The target was a DUF3783 domain-containing protein from Eubacteriales.

Target sequence: MKEILLYNFVENERYRQIRRYLNKSHIELHIVRAPEFSKPLGALFQLPGFPDQSVFLPGENFREEMIVMKDFSPQELDDFLAFFHKNSLAPVELKAVLTPVTIHWNSVQLYKELKKEQKAMNRKK

Starting binder: MSAQEEAEELIRQIESSDDSGEKFNLAMRLHRVAYESPSEVSPELKERAKEVIREVGRERGVTIPFN

Here is the predicted structure of the unmutated complex.
């Protein structure tokens, strides 16, 4: 089943269009709020072996938009990214797919890894 | 086939493929192989796998994350 985590979106017309796309495409969404950033991604996706008890640790917050996609096929990824272009919507800069490693990470750990990748791409010639 | 040999074969398949969807699926399998049996894949091959996976993700506009 296709699922997506959404982080730090402003509730504007772009956001409403994104939600309509997700609903029409039968993609389940979870809006992740800052108190949940300490939960493993596996818990946010309700995977087996990840109980819904969380440890809330005071810690670093982040404010940038981020999405995490679970169980998208290559075509479904392409279709979702094309939706932004076709509708002249600003793309989401921080986009990841869920992997076996990242189910054990929390959202702050993932955010930091995506920022490293973004910086590495900006330095590439 | 060992994890080392499987990872090497997956890298070869990714590098020879013209199919972006196939490359993505192969990269996800490569990620699994490299990280499910961490002692069975040399550190050098892990670094090569990371770069191959990063490039596949960059081509599709998403990140396939690992540490």
């Amino acid at each position: 089943m296709k699922e997506i985590l959404l982080y730090n979106f402003v509730e504007n017309e772009r956001y409403r269009q994104i939600r309509r796309y997700l609903n029409k495409s039968h993609i389940e969404l979870h809006i992740v709020r800052a108190p949940e950033f300490s939960k493993p991604l596996g818990a946010l996706f309700q995977l087996p072996g990840f109980p819904d008890q969380s440890v809330f640790l005071p810690g670093e917050n982040f404010r940038e938009e981020m999405i995490v996609m679970k169980d998208f096929s290559p075509q479904e990824l392409d279709d979702f990214l094309a939706f932004f272009h076709k509708n002249s919507l600003a793309p989401v800069e921080l986009k990841a797919v869920l992997t076996p490693v990242t189910i054990h990470w929390n959202s702050v750990q993932l955010y930091k890894e995506l920022k490293k990748e973004q910086k590495a791409m900006n330095r590439k010639k | 086939m060992s994890a080392q040999e499987e990872a090497e074969e997956l890298i070869r398949q990714i590098e020879s493929s013209d199919d972006s969807g196939e490359k993505f699926n192969l990269a996800m399998r490569l990620h699994r192989v490299a990280y499910e049996s961490p002692s069975e894949v040399s550190p050098e091959l892990k670094e090569r796998a990371k770069e191959v996976i990063r490039e596949v993700g960059r081509e599709r506009g998403v990140t396939i994350p690992f540490n």

All structures and binding effects described here were computed, and none was measured.

## Design 1

V62K+T63R was strongly disfavored by the calculation. In the binder's tail, Val62 had rested against target Lys95, while Thr63 touched target Leu114 and paired its backbone with strand residues Lys95 and Val97. The mutant could not be placed reliably. Two long, positive side chains may have been a poor fit beside that lysine.

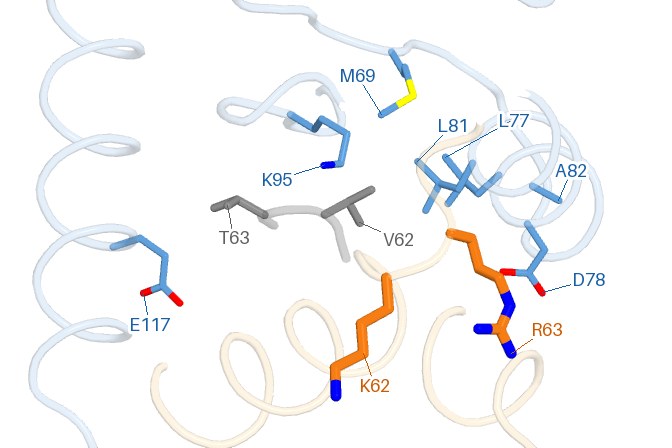
V62K+T63R laid onto the earlier pose near target Leu77, Lys95 and Glu117, with old side chains gray, new ones orange and target residues blue. In every panel, a dashed line is a polar contact in that particular model; only those that persist from model to model count as bonds in the text.

## Design 2

G61Q+T63N came out level in the prediction, so the starting binder remained the baseline. Both positions kept their backbone hydrogen bonds, and Asn63 added a bond to the backbone of target Lys95 and contact with target Ala96. The strand pairing evidently did not require threonine.

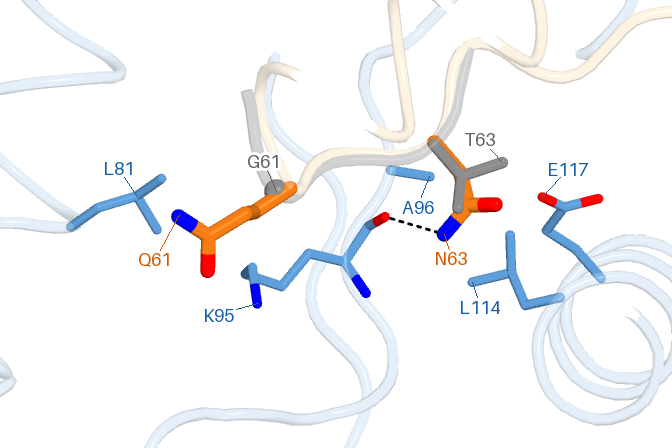
G61Q+T63N beside target Leu81, Lys95, Ala96 and Leu114.

## Design 3

The predicted effect of V62M+P65I was strongly negative. Binder Pro65 had nestled among target Ala96, Thr99, Thr102, Trp105 and Leu110, and without it and Val62 no dependable binding geometry emerged. The proline ring may both fill that pocket and shape the tail, though Met62 could share the blame.

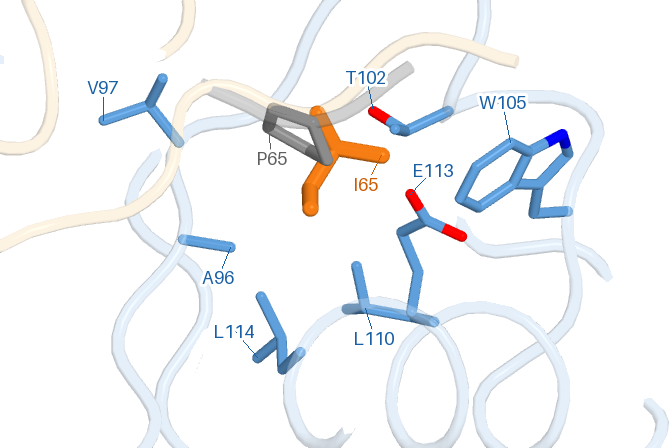
P65I among target Ala96, Thr102, Trp105 and Leu110.

## Design 4

With G61Y+N67I, the modelled interaction got weaker. Tyr61 retained the backbone bond to target Lys95, Ile67 still lay against target Trp105, and neighboring tail residues even gained packing. The contacts did not explain the loss.

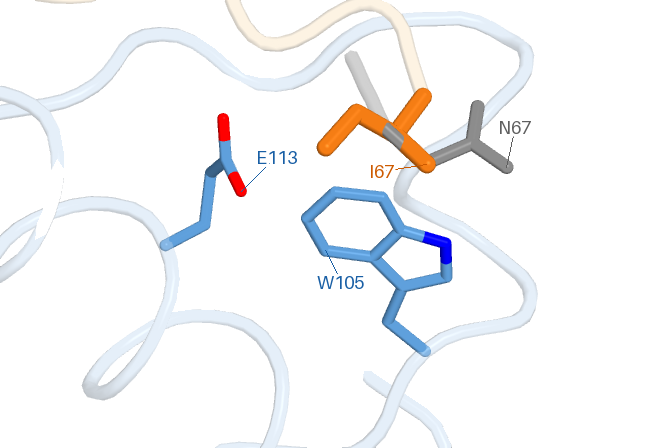
N67I near target Trp105 and Glu113.

## Design 5

H31N came out ahead in the prediction and became the baseline. On the binder's second helix, His31 had touched target Thr99 and Val101, whereas Asn31 touched only Thr99. Binder Gly61 also lost its backbone bond to target Lys95. A smaller side chain may have let the helix settle better, but the contacts showed no clear source for the gain.

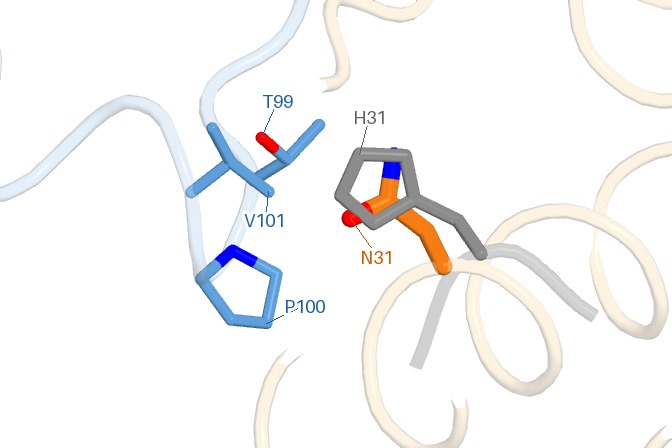
H31N beside target Thr99, Pro100 and Val101.

## Design 6

N25V+N31L had a roughly neutral predicted effect and was not kept. Val25 still met target Pro74, and Leu31 reached target Pro100 as well as Thr99. Meanwhile, binder Met28, Arg32 and Arg54 lost interactions with target Val97, Pro100 and Glu117, respectively, perhaps cancelling any benefit of the extra hydrophobic contact.

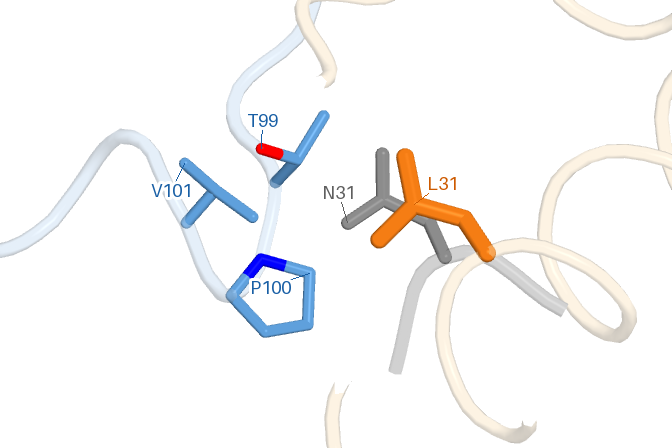
N31L against target Thr99, Pro100 and Val101.

## Design 7

The calculation disfavored R32A+T63I. Shortening binder Arg32 removed most of its contact with target Pro100. Ile63 preserved the strand pairing and reached target Glu117 and Met121, while binder Arg58 lost its salt bridge to that glutamate. Isoleucine may have displaced a charged partner with a nonpolar one, although either mutation could have been responsible.

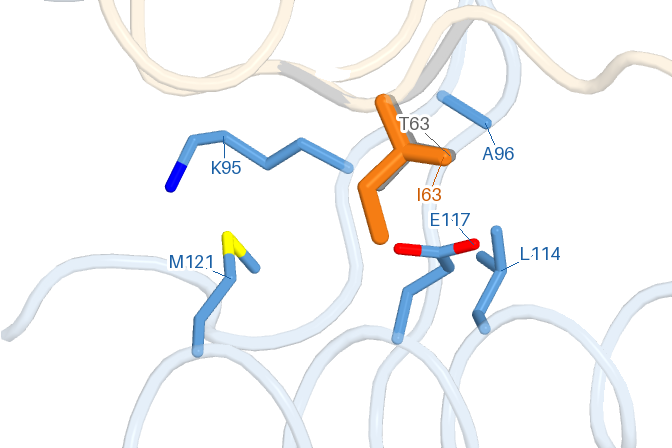
T63I near target Lys95, Leu114, Glu117 and Met121.

## Design 8

R58K+G61L fell behind the baseline in the prediction. On the binder's third helix, Lys58 still touched target Met121 but lacked arginine's salt bridge to target Glu117, suggesting that reach and geometry mattered as well as charge. Leu61 restored the backbone bond to target Lys95, but its own effect could not be separated.

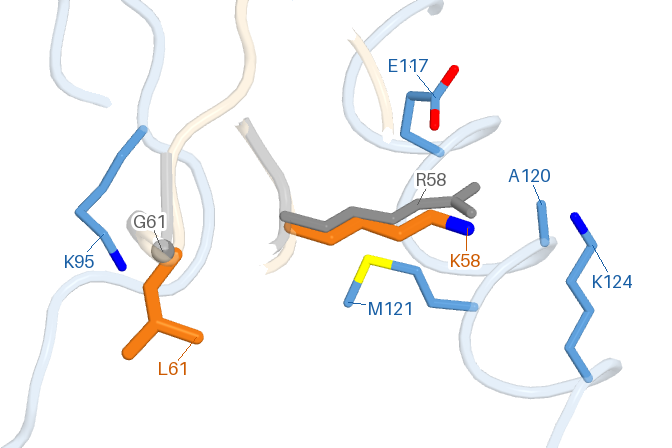
R58K+G61L with target Lys95, Glu117, Met121 and Lys124.

## Design 9

The modelled interaction got much weaker with M28V+R58A. Val28 lost methionine's contact with target Val97, and Ala58 kept target Met121 but could not pair with Glu117. Binder Phe24, Asn31 and Tyr35 also lost contacts, as though shortening the two side chains had unseated the second helix.

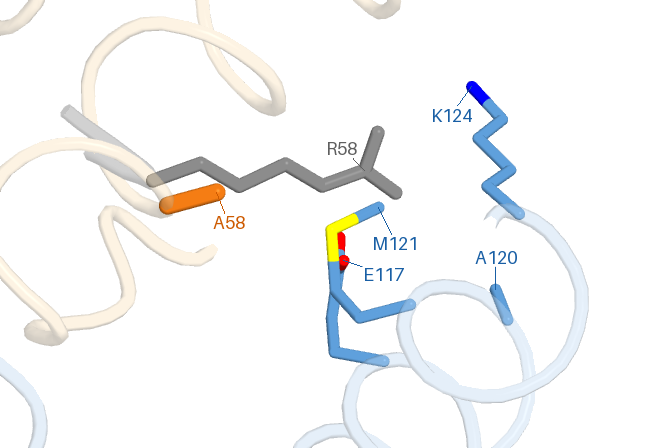
R58A opposite target Glu117, Ala120, Met121 and Lys124.

## Design 10

F24N+T63Y came out far behind in the prediction, with no trustworthy placement on the target. Binder Phe24 had covered target Pro74, Leu77 and Val97, a nonpolar patch poorly suited to a small amide. Tyrosine at binder position 63 may also have crowded the paired strands.

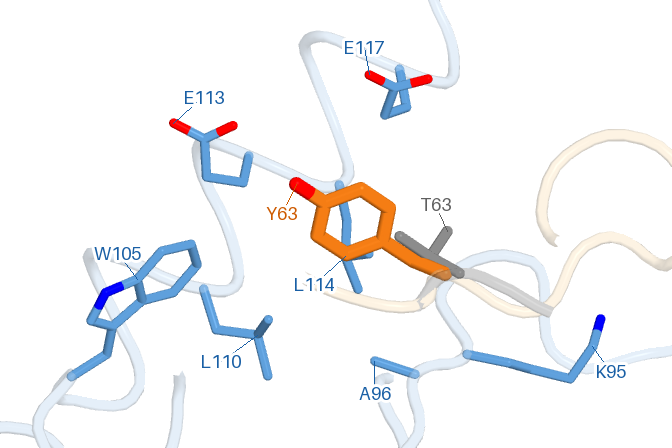
T63Y near target Lys95, Trp105, Leu114 and Glu117.

## Design 11

For F24R+Y35Q, the predicted effect was strongly negative. Arg24 retained only Leu77 of the target's nonpolar patch. Binder Tyr35 had lain across target Pro100, Val101 and His104, hydrogen bonding to the histidine, whereas Gln35 touched just Val101. Flexible polar chains probably could not replace the broad faces of the rings.

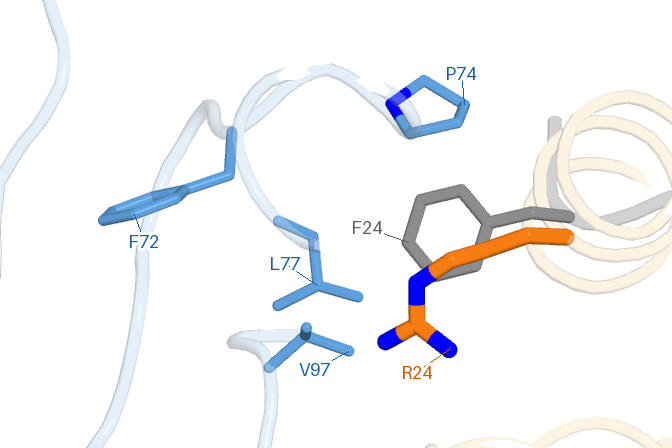
F24R beside target Phe72, Pro74, Leu77 and Val97.

## Design 12

E47A+R60M was strongly favored by the calculation and joined H31N in the baseline. Binder Arg60 had formed a salt bridge with target Asp78 and a hydrogen bond to the backbone of Pro74. Met60 gave up both, stayed against the proline and added target Leu77. Hydrophobic packing plausibly suited this spot better than a charge that is costly to strip of water. Binder position 47 made no lasting target contact before or after, but an indirect contribution could not be excluded.

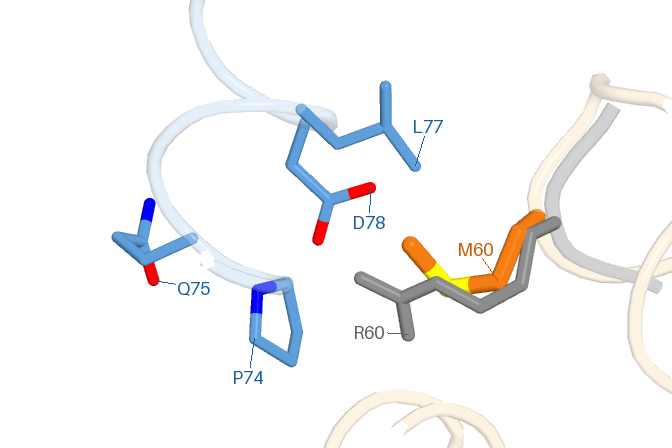
R60M beside target Pro74, Gln75, Leu77 and Asp78.

## Design 13

S39D+P43D left the modelled interaction essentially unchanged, and the baseline stood. Neither binder position, one in a loop and the other in the third helix, engaged the target consistently with either side chain.

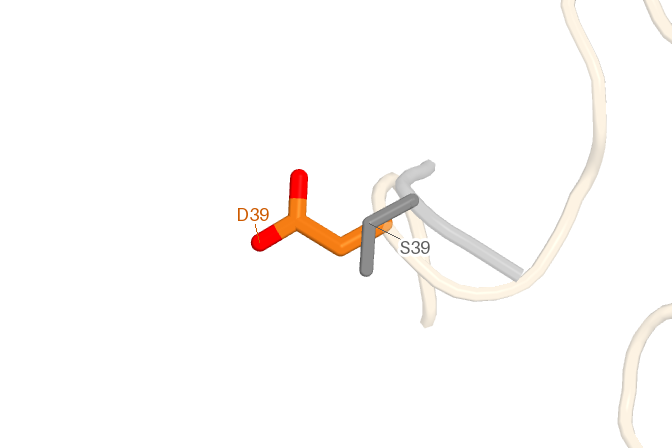
S39D, with no target residue near enough to draw.

## Design 14

The predicted effect of P43D+N67Q was positive, and both mutations were carried forward. Asp43 stayed off the interface, while the terminal Gln67 only grazed target Val101, which asparagine had contacted more fully. Binder Tyr35 gained packing against target His104, and binder Arg32 drew back from target Pro100. The previous design hinted that N67Q mattered more, but neither mutation was tested alone.

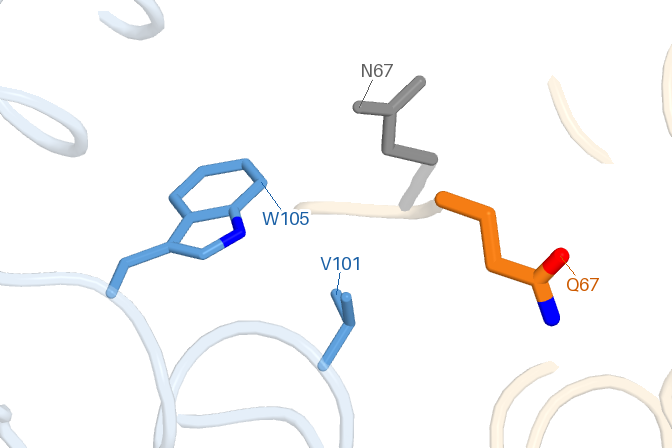
N67Q near target Val101 and Trp105.

## Design 15

V62I was neither favored nor disfavored by the calculation, so valine stayed. Val62 had sat against target Met69 and Leu77, while Ile62 brushed these and their neighbors only lightly. A new salt bridge between binder Lys50 and target Glu113 brought no net gain.

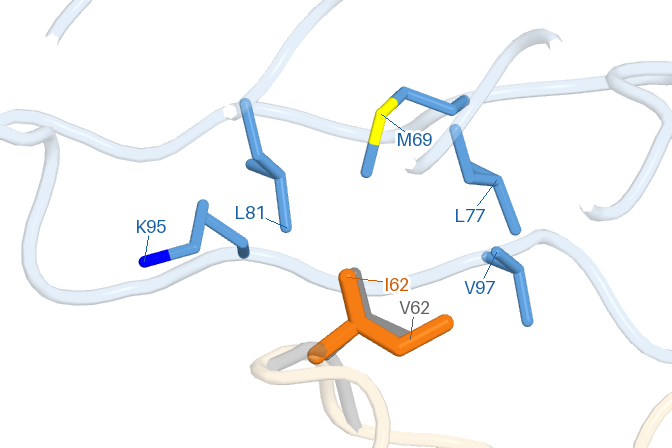
V62I among target Met69, Leu77, Leu81, Lys95 and Val97.

## Design 16

Y35W+M60Y made the modelled interaction much weaker. Trp35 covered the same residues as tyrosine but lost the hydrogen bond to target His104. Tyr60 kept target Pro74 and Leu77 and also pressed against Asp78. The lost bond, a rigid ring beside that carboxylate, or both may have caused the drop.

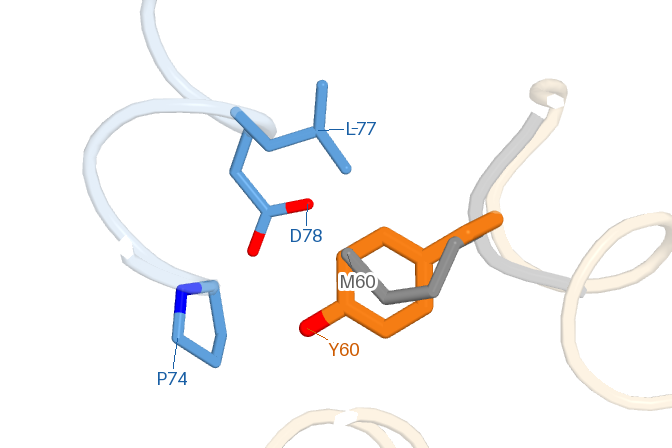
M60Y against target Pro74, Leu77 and Asp78.

## Design 17

R32M+G61N finished about even with the baseline in the prediction and was not adopted. Met32 and Asn61 firmed up marginal contacts with target Pro100 and Leu81, respectively, but the added packing gave no overall advantage.

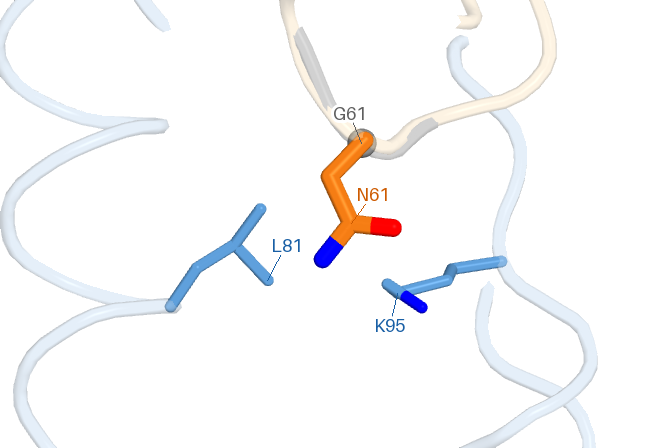
G61N beside target Leu81 and Lys95.

## What the predictions favor

The best design carried H31N+P43D+E47A+R60M+N67Q and came out far ahead of the start in the prediction, with a confidently modelled interface.

Final binder: MSAQEEAEELIRQIESSDDSGEKFNLAMRLNRVAYESPSEVSDELKARAKEVIREVGREMGVTIPFQ

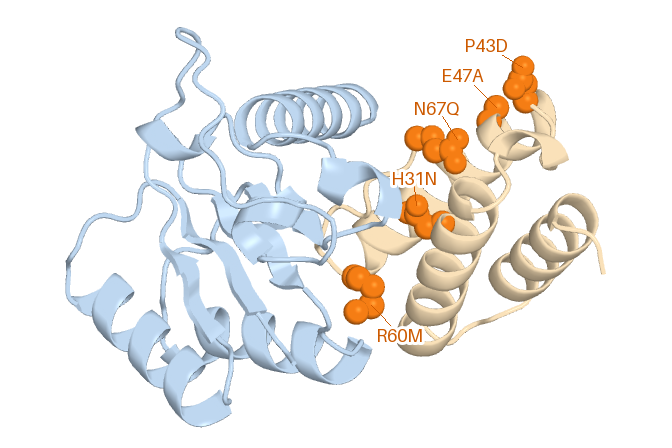
The final complex, with the target pale blue, the binder pale orange and side chains that differ from the start as orange spheres.

The predictions favored a binder tail that paired its backbone with target Lys95 and Val97 through a small polar residue at position 63, threonine or asparagine. Around it, the binder used valine or isoleucine at 62, Ile64 against target Val97, and Pro65 in the pocket by target Trp105.

On the binder's helices, the favored set was Phe24 and a flexible, nonpolar Met60 over target Pro74 and Leu77, asparagine rather than histidine at 31, and Tyr35 bonding to target His104. Binder Arg58 ended up against target Met121, with binder Arg54 supplying the salt bridge to target Glu117.

The calculations argued against polar replacements for binder Phe24, long side chains at 62, bulky ones at 63, large hydrophobic ones at 61, tyrosine at 60, and replacing Met28, Tyr35, Arg58 or Pro65. All of those warnings came from paired mutations, so each remained an inference about the individual position.